Computed Antibody Mutations Against a YlxR Domain-Containing Protein

The target is the YlxR domain-containing protein from Fundidesulfovibrio.

Target sequence: MNPRNEPYAGPVRTCMVCRRRFPKHELTRHIWNGDLTPDVAQILPGRGYYRCAGEACTAKFPKRAAAARKGKGEGKRDEA

Starting design, an antibody Fv: VH: EVQLQESGPSLVKPSQTLSLTCSVTGDSITKGPRSWIRKFPGNKLEYMGYILPSGSTHYHPSLKSRISITRDTSKNQYYLQLNSVTTEDTATYYCASLKEEVWGAGTTVTVSS VL: DIVLTQSPATLSVTPGDSVSLSCRASQSVNNFLHWYQQKSHESPRLLIKYASTLESGIPSRFSGSGSGTDFTLSINSVETEDFGMYFCQQLKSSSFTFGGGTKLEIK

Modelled complex:
């Protein structure tokens, strides 16, 4: 059971663009493998890059993920 | 050992709703994505859709208006409903554990009047 | 949809032959491509994941290669148990798709 206002206790991730934290399932996971590939099913191996559904965040995300891949990034290696 | 088993009718009339159950043993259905795939006569495979641990679903666009994937975590079962079937929906239906690559044995459904 | 085109549709061989099966994608799928085998009256069996990684328990005579749009499944010295259908599947798009299949049959 998951009451409407119950605090979320599951995994949390940070949107790479807006820096806000969300339940993992509210974010779209991406992995970098040749390009920035959406991983909707959350099954693909590799470092996860997460964005929220906001339009501004969606638009800015490709550049932010590319920068994070080259150096210190917002994302952290996690398994799918 | 994780096992998946499809169940449901083998014969459905055109315009009816096809309803199938996938019963899972040996692991929780909330541990990963759970999917439905079908194989048509002529050996064509179609990935129909999947349900995520969160309960969110993703459906193949060609089926989006007719398909529903749901689950009952207390029974460790998930379900396929396919509305308004035609003879073109005649196929063997598989449930599968997407990440673990475990498949059910399949159940053949014929759509015929 | 990402379309996967497998060729040839049917490949007739004698046990001991080495063969290659082709899968071509309508757009790049990077290395997100799996190969499955399906024998009559069986569920599909994963052979190769992510273009080239051999699945545990699969004989080493199977191998996969390619990336982007062109992929190959190779079977070195076909055994009688290898006859059946072979499918590629892409996982690049969230709407997963399969190729049309190649039937490997005895000559």
């Amino acid at each position: 059971m998951n009451p409407r206002n119950e605090p979320y206790a599951g995994p949390v991730r940070t949107c790479m663009v807006c820096r806000r934290r969300f339940p993992k399932h509210e974010l779209t996971r991406h992995i970098w493998n040749g390009d920035l590939t959406p991983d909707v099913a959350q099954i693909l191996p590799g470092r996860g890059y997460y964005r929220c559904a906001g339009e501004a965040c969606t638009a800015k995300f490709p550049k932010r993920a590319a920068a994070a891949r080259k150096g210190k990034g917002e994302g952290k290696r996690d398994e799918a | 050992e994780v096992q998946l088993q499809e169940s449901g009718p083998s014969l459905v009339k055109p315009s009816q709703t096809l309803s199938l159950t996938c019963s899972v043993t040996g692991d929780s259905i909330t541990k990963g994505p759970r999917s439905w795939i079908r194989k048509f006569p002529g050996n064509k495979l179609e990935y129909m859709g999947y349900i995520l641990p969160s309960g969110s679903t993703h459906y193949h666009p060609s089926l989006k208006s007719r398909i529903s994937i749901t689950r009952d975590t207390s029974k460790n079962q998930y379900y396929l409903q396919l509305n308004s079937v035609t003879t073109e929906d005649t196929a063997t239906y598989y449930c599968a554990s997407l990440k673990e690559e475990v498949w059910g044995a399949g159940t053949t459904v014929t759509v015929s009047s | 949809d990402i379309v996967l085109t497998q060729s040839p549709a049917t490949l007739s061989v004698t046990p001991g032959d080495s063969v290659s099966l082709s899968c071509r994608a309508s757009q790049s799928v990077n290395n997100f491509l799996h190969w499955y085998q399906q024998k009559s009256h069986e569920s599909p069996r994963l052979l190769i994941k992510y273009a080239s990684t051999l699945e545990s328990g699969i004989p080493s005579r199977f191998s996969g290669s390619g990336s982007g749009t062109d992929f190959t499944l190779s079977i070195n010295s076909v055994e009688t148990e290898d006859f059946g259908m072979y499918f590629c599947q892409q996982l690049k798009s969230s709407s997963f798709t399969f190729g049309g299949g190649t039937k490997l049959e005895i000559k």

Every structure and every binding outcome described here is a computer prediction, and none has been measured in the lab.

1. I would like to ask, if you don't mind, whether HC K99A/LC K92R/LC S94D is bad news for the binding of the binder. (HC is the heavy chain, LC the light chain, and residues are counted straight along each.)
Result: No, the prediction is neither good nor bad, so the starting design remains the working design. In CDR-H3, K99 packs on target I43 and hydrogen-bonds to the backbone of A80; A99 loses both. In CDR-L3, R92 keeps K92's salt bridge with target D35, probably because arginine is also positively charged, and adds a hydrogen bond to T37. D94 only grazes V40, where S94 packed.

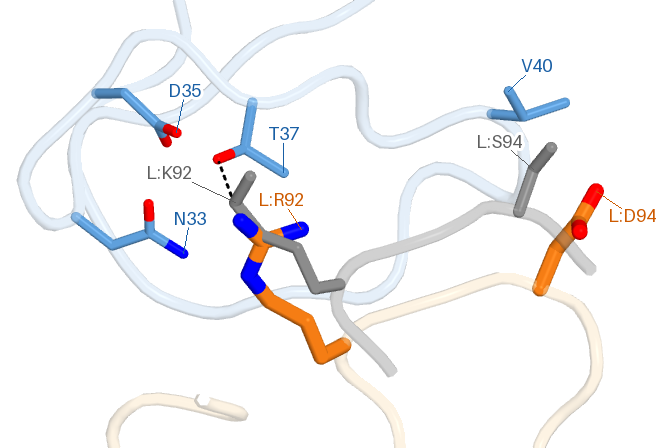
LC K92R and S94D near target residues N33, D35, T37 and V40, with old side chains gray, new ones orange and the target blue. Throughout, dashed lines are the polar contacts of just the one model drawn; the discussion ignores those that don't recur across predictions.

2. Would the HC S54Y/LC N31S/LC Y50F variant be a stronger or a weaker candidate for binding the target?
Result: Stronger, by prediction, and it becomes the working design. In CDR-H2, Y54 packs on target H25 as S54 did, and its larger aromatic side chain may offer more surface. In CDR-L1, S31 loses N31's hydrogen bond to N33 in this model. In CDR-L2, F50 still packs on P45. HC P33 also loses its packing on A41 and I43, so the contacts don't clearly account for the gain.

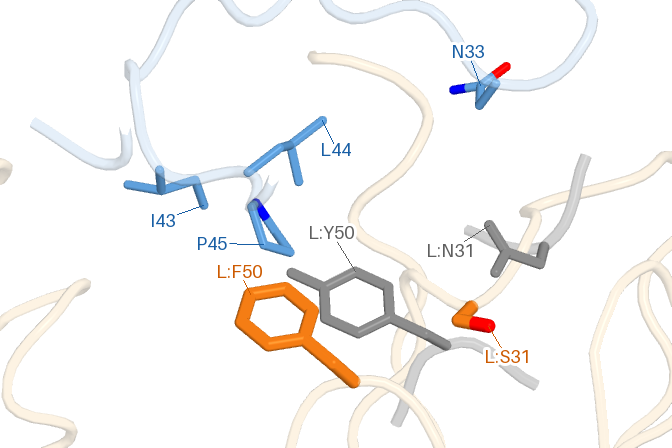
LC Y50F and N31S near target residues N33, I43, L44 and P45.

3. Predict the consequence of HC Y54R/LC F32N/LC L91Y for target engagement.
Result: Probably much weaker engagement; the working design stays. Y54 was packing on target H25, and F32, in CDR-L1, on I31, N33, L44 and P45, while L91, in CDR-L3, only brushed I43 and L44. The mutant yields no reliable complex, so its new contacts can't be read. Polar asparagine is probably a poor replacement for phenylalanine beside L44 and P45, though the three mutations can't be separated.

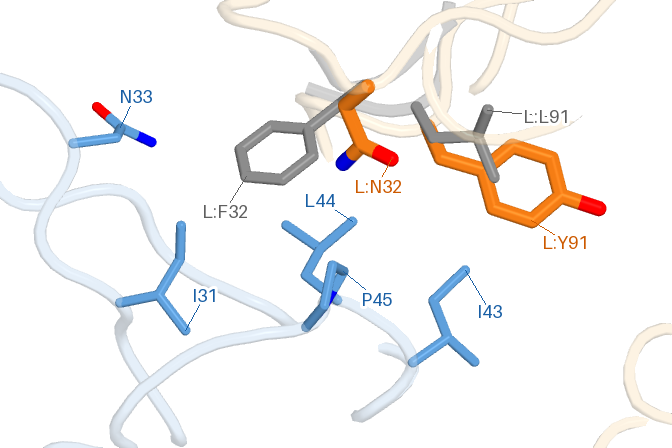
LC F32N and L91Y, laid onto the working design's pose, near target residues I31, N33, I43, L44 and P45.

4. Pick the right word for the predicted binding of the HC I29V/HC R34W/LC F32L variant: stronger or weaker?
Result: Stronger, and the mutant becomes the working design. HC positions 29 and 34, in CDR-H1, have no steady target contact before or after. L32 keeps F32's packing on target N33 and L44 but gives up I31 and P45; it is smaller but still hydrophobic, which probably suits L44. Elsewhere, HC P33 packs on I43 again, HC H58 on V40, and LC N30 on G34. Which mutation helps is unresolved.

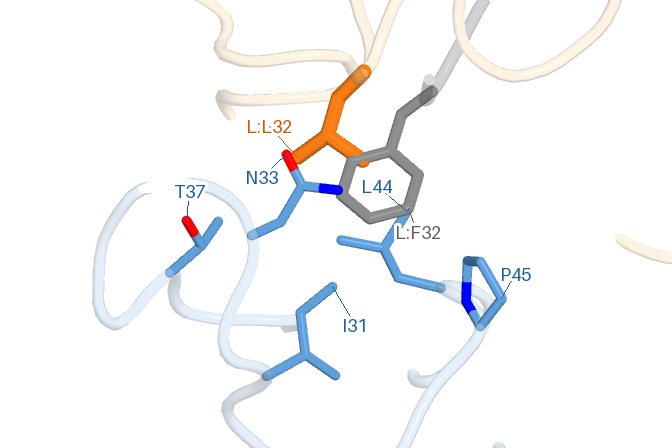
LC F32L near target residues I31, N33, T37, L44 and P45.

5. I'd be very thankful if you could tell me whether the HC Y54R/LC N30R/LC S31K variant loses or gains affinity relative to the working design.
Result: It is predicted to lose a great deal of affinity, so the working design stands. R54 still packs on target Y8 and H25, as Y54 does. The visible losses are in CDR-L1: N30 hydrogen-bonds to D35 and to the backbone of N33, while R30 only packs on N33 and G34. S31 hydrogen-bonds to N33 through both backbone and side chain, but K31 merely skims it. Losing these polar contacts probably contributes.

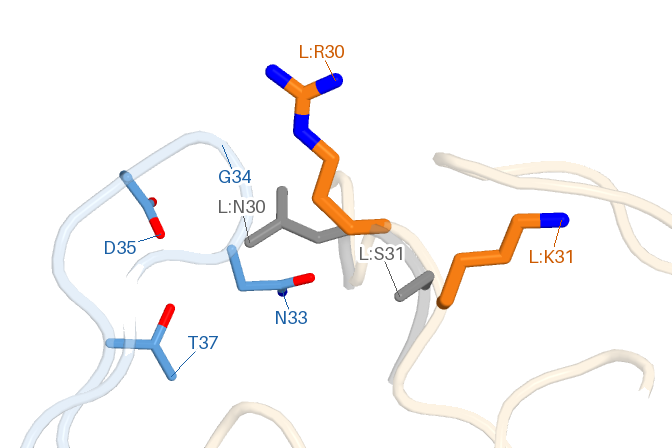
LC N30R and S31K near target residues N33, G34, D35 and T37.

6. Does HC Y50R/HC L98E/LC K92V strengthen how the binder holds onto the target?
Result: No, binding is predicted to get much weaker, and the working design is kept. Before the change, Y50 in CDR-H2 packs on target A41, L98 in CDR-H3 packs on I43, and LC K92 pairs with D35 and packs on T37. No dependable complex is predicted afterward. Valine has no charge to offer D35, and glutamate puts one beside greasy I43; either could plausibly hurt.

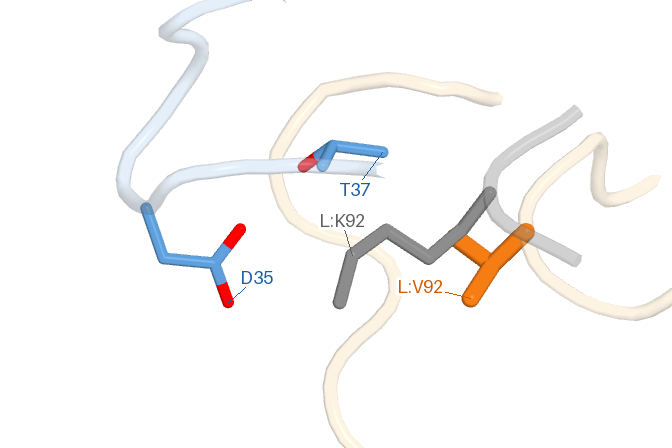
LC K92V, laid onto the working design's pose, near target residues D35 and T37.

7. I would like to ask, if you don't mind, whether HC L52G/HC H58L/LC F50Y is bad news for the binding of the binder.
Result: No, it's good news by prediction, and this mutant becomes the working design. Yet the contacts thin out. In CDR-H2, G52 loses L52's packing on target A41, and L58 only just reaches V40, where H58 packed. LC Y50 keeps F50's packing on P45 but not on L44, and LC S94 no longer packs on V40. The contacts therefore don't explain the improvement.

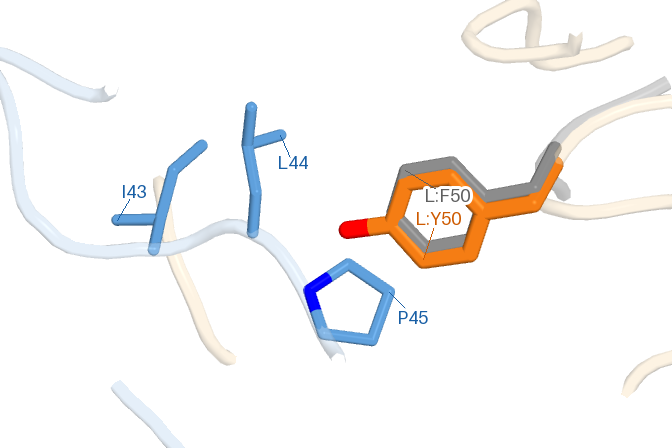
LC F50Y near target residues I43, L44 and P45.

8. Would the HC P33Y/LC S31D/LC K92Q variant be a stronger or a weaker candidate for binding the target?
Result: Much weaker, by prediction; the working design is unchanged. It has HC P33 packing on target I43, LC S31 hydrogen-bonding to N33, and LC K92 in its salt bridge with D35. The mutant gives no trustworthy complex. Glutamine is polar but uncharged, so it can't replace that salt bridge, which is one likely contributor among three mutations.

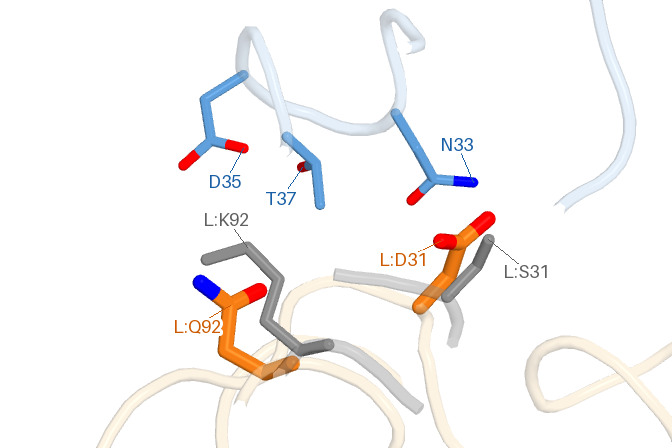
LC K92Q and S31D, laid onto the working design's pose, near target residues N33, D35 and T37.

9. Predict the consequence of HC Y54M/LC N30Q/LC S31L for target engagement.
Result: Probably much weaker engagement, so the working design carries on. Its Y54 packs on target Y8 and H25, N30 hydrogen-bonds to D35, T37 and the backbone of N33, and S31 hydrogen-bonds to N33. The mutant's placement on the target is too uncertain to compare. Leucine's side chain can't form hydrogen bonds, so L31 probably fits poorly beside polar N33.

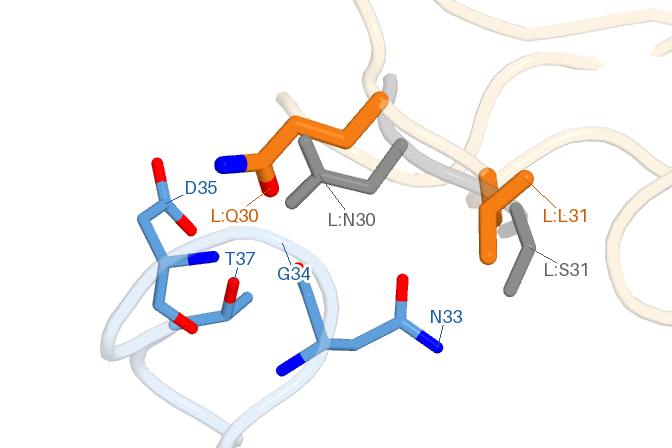
LC N30Q and S31L, laid onto the working design's pose, near target residues N33, G34, D35 and T37.

10. Pick the right word for the predicted binding of the HC P33T/LC L32F/LC F96I variant: stronger or weaker?
Result: Weaker, and by a wide margin; the working design stays. In it, HC P33 and LC F96, the latter in CDR-L3, both pack on target I43, while LC L32 packs on N33 and L44. The mutant has no well-defined complex. F32 is the starting design's own residue, so it is not an obvious culprit, and the contacts can't say which mutation does the damage.

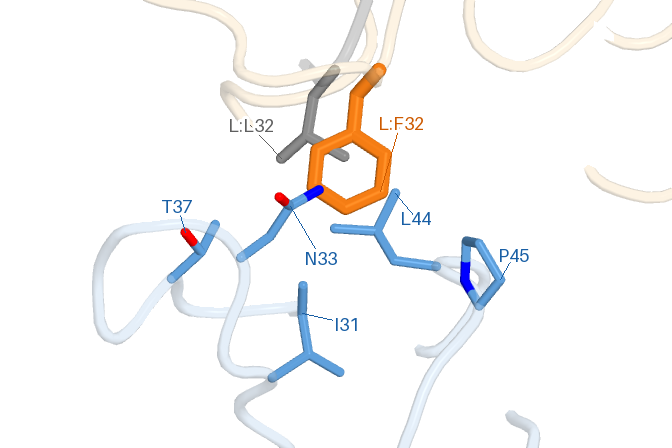
LC L32F near target residues I31, N33, T37, L44 and P45.

11. I'd be very thankful if you could tell me whether the HC Y54H/LC L32N/LC L91M variant loses or gains affinity relative to the working design.
Result: It is predicted to lose affinity heavily, and the working design is retained. Y54 packs on target Y8 and H25, L32 on N33 and L44, and L91 on L44. What replaces those contacts is unknown, as the model can't settle on a complex. Asparagine is polar, so it probably suits hydrophobic L44 less well than leucine does.

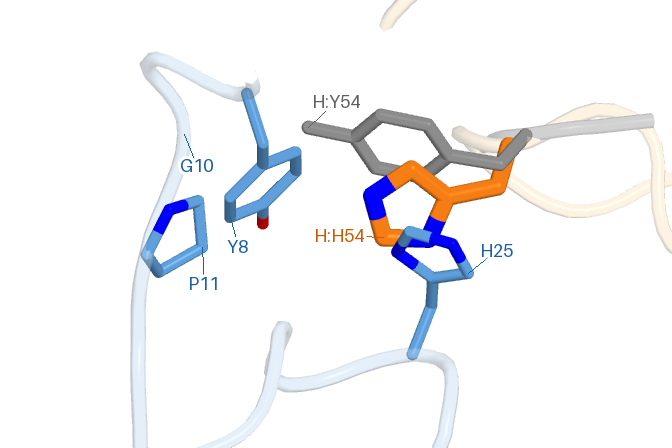
HC Y54H, laid onto the working design's pose, near target residues Y8, G10, P11 and H25.

12. Does HC P33L/HC Y50S/LC Y50L strengthen how the binder holds onto the target?
Result: No, binding is predicted to get weaker, and the working design holds its place. HC L33 still packs on target I43, and LC L50 still packs on P45. HC S50, however, loses Y50's packing on A41, probably because serine is much smaller. HC L98 also lets go of I43, while LC L32 gains packing on T37.

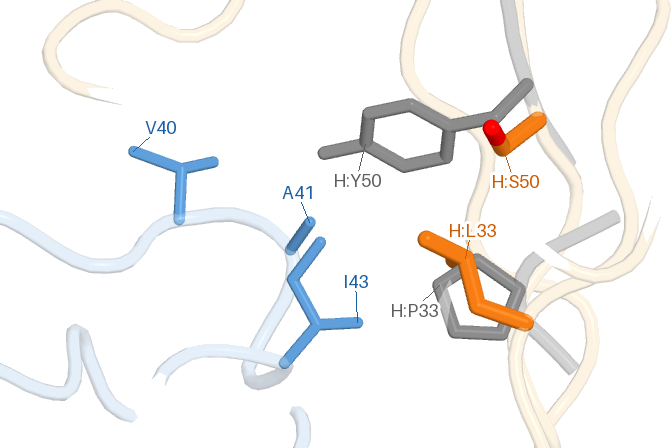
HC P33L and Y50S near target residues V40, A41 and I43.

13. I would like to ask, if you don't mind, whether LC N30T/LC S31K/LC Y50M is bad news for the binding of the binder.
Result: Yes, it's bad news by prediction, and the working design stays put. T30 keeps the hydrogen bond to the backbone of target N33 but loses those to D35 and T37, along with packing on G34. K31 hardly meets N33, where S31 hydrogen-bonds. M50 still packs on P45, and L32 gains T37. The lost hydrogen bonds are the likeliest reason.

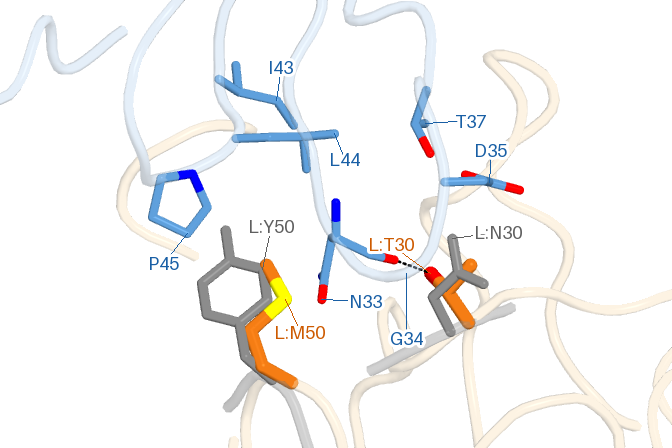
LC N30T and Y50M near target residues N33, G34, D35, T37, I43, L44 and P45.

14. Would the LC N30D/LC Y50I/LC S94G variant be a stronger or a weaker candidate for binding the target?
Result: Much weaker, by prediction; the working design remains. D30 still packs on target N33 and G34 but loses all of N30's hydrogen bonds and sits close to D35. Two negative charges repel, which probably hurts. I50 keeps Y50's packing on P45, G94 loses S94's faint touch on V40, and HC K99 gains packing on A80.

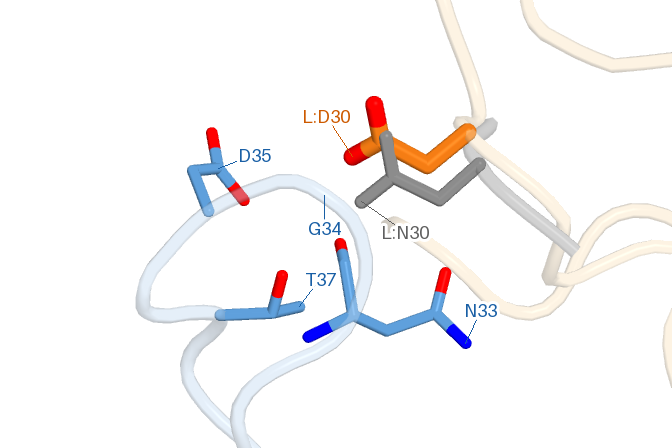
LC N30D near target residues N33, G34, D35 and T37.

15. Predict the consequence of HC Y54L/HC L98E/LC K92T for target engagement.
Result: Probably much weaker engagement, leaving the working design as it was. Three contacts are at stake: Y54 on target Y8 and H25, L98 on I43, and K92 with D35 and T37. The mutant's complex can't be predicted with any assurance. Threonine carries no charge for D35, and glutamate is a charged neighbor for hydrophobic I43, so both are plausible causes.

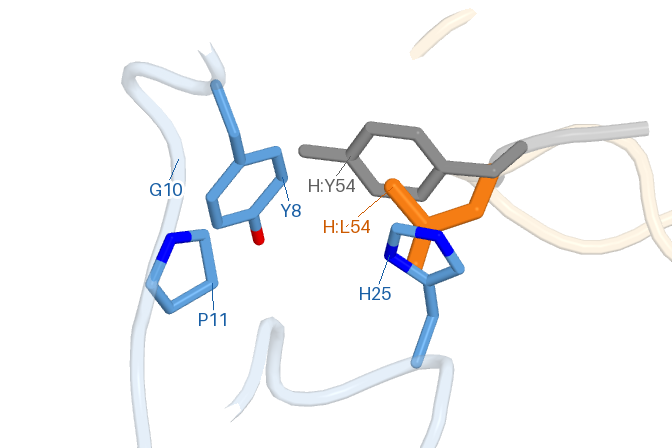
HC Y54L, laid onto the working design's pose, near target residues Y8, G10, P11 and H25.

16. Pick the right word for the predicted binding of the HC Y54D/HC L98N/LC L32R variant: stronger or weaker?
Result: Weaker, by a large step, and the working design stays. Y54 packs on target Y8 and H25, L98 on I43, and L32 on N33 and L44. With no solid complex for the mutant, the new contacts stay unknown. All three mutations swap a mostly hydrophobic or aromatic side chain for a polar or charged one, which probably weakens packing.

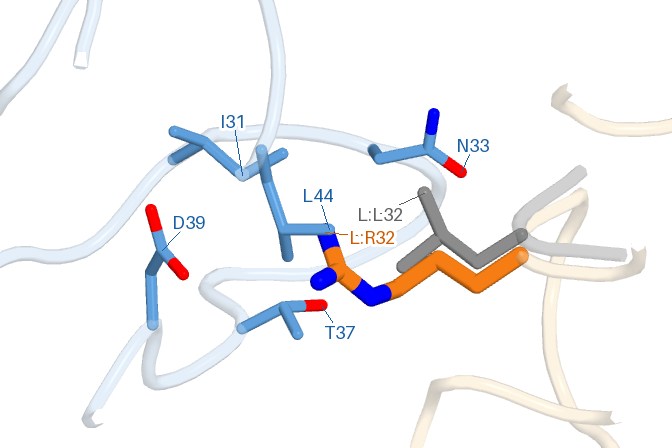
LC L32R, laid onto the working design's pose, near target residues I31, N33, T37, D39 and L44.

17. I'd be very thankful if you could tell me whether the LC N30D/LC L32W/LC S94F variant loses or gains affinity relative to the working design.
Result: It is predicted to lose much of its affinity, so the working design is kept. N30 holds target N33, D35 and T37 through hydrogen bonds, L32 packs on N33 and L44, and S94 barely meets V40. The mutant's complex is not predicted reliably. Aspartate would bring negative charge toward D35, a probable handicap, but the bulkier W32 and F94 may matter too.

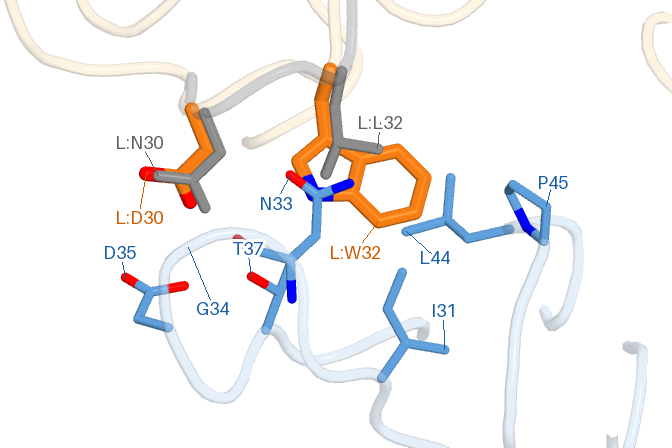
LC L32W and N30D, laid onto the working design's pose, near target residues I31, N33, G34, D35, T37, L44 and P45.

The overall best is the HC L52G/HC H58L/LC F50Y mutant, which also carries HC I29V/R34W/S54Y and LC N31S/F32L from earlier rounds. It is predicted to bind far better than the starting design, with moderate confidence in its interface.

Final design: VH: EVQLQESGPSLVKPSQTLSLTCSVTGDSVTKGPWSWIRKFPGNKLEYMGYIGPYGSTLYHPSLKSRISITRDTSKNQYYLQLNSVTTEDTATYYCASLKEEVWGAGTTVTVSS VL: DIVLTQSPATLSVTPGDSVSLSCRASQSVNSLLHWYQQKSHESPRLLIKYASTLESGIPSRFSGSGSGTDFTLSINSVETEDFGMYFCQQLKSSSFTFGGGTKLEIK

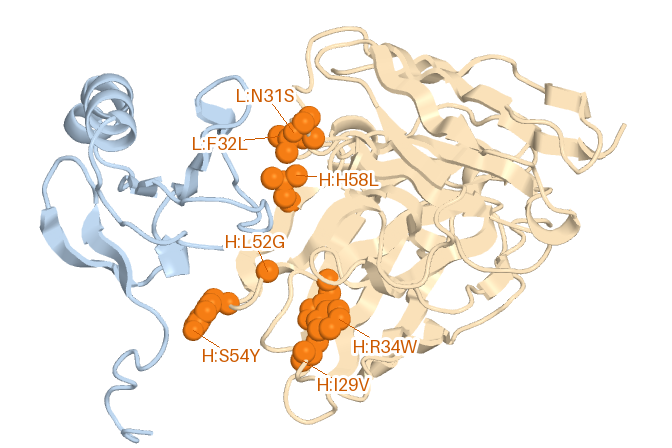
The whole final complex, with the target pale blue, the binder pale orange, and side chains that differ from the start shown as orange spheres.

What this target wants from a binder

The mutations came in groups, so these lessons are what the predictions favor, not proof about single residues.

Around target D35, the predictions favor a positive charge at LC 92: arginine keeps the salt bridge in a mutant that holds level, while valine, glutamine and threonine all appear in much weaker ones. At LC 30, they favor asparagine, which reaches N33, D35 and T37; arginine, glutamine, threonine and aspartate all come with losses. Avoid negative charge there. At LC 31, small, polar serine serves well beside N33, while lysine, aspartate and leucine do not appear in any improved mutant.

The hydrophobic stretch from A41 to P45 calls for nonpolar or aromatic side chains. HC Y50 covers A41, while HC P33, HC L98 and LC F96 meet I43; polar or charged replacements at HC 98 fare badly each time. LC L32 and L91 meet L44, and asparagine or arginine at LC 32 looks unwise. At LC 50, tyrosine and phenylalanine both appear in improved mutants, whereas leucine, methionine and isoleucine accompany losses despite still packing on P45.

At HC 54, tyrosine against Y8 and H25 is the favored choice, with arginine, methionine, histidine, leucine and aspartate all found in much weaker mutants. Not every contact is precious, though: the best design does without the packing of HC L52, and losing HC K99's contacts comes at no net predicted cost in its group.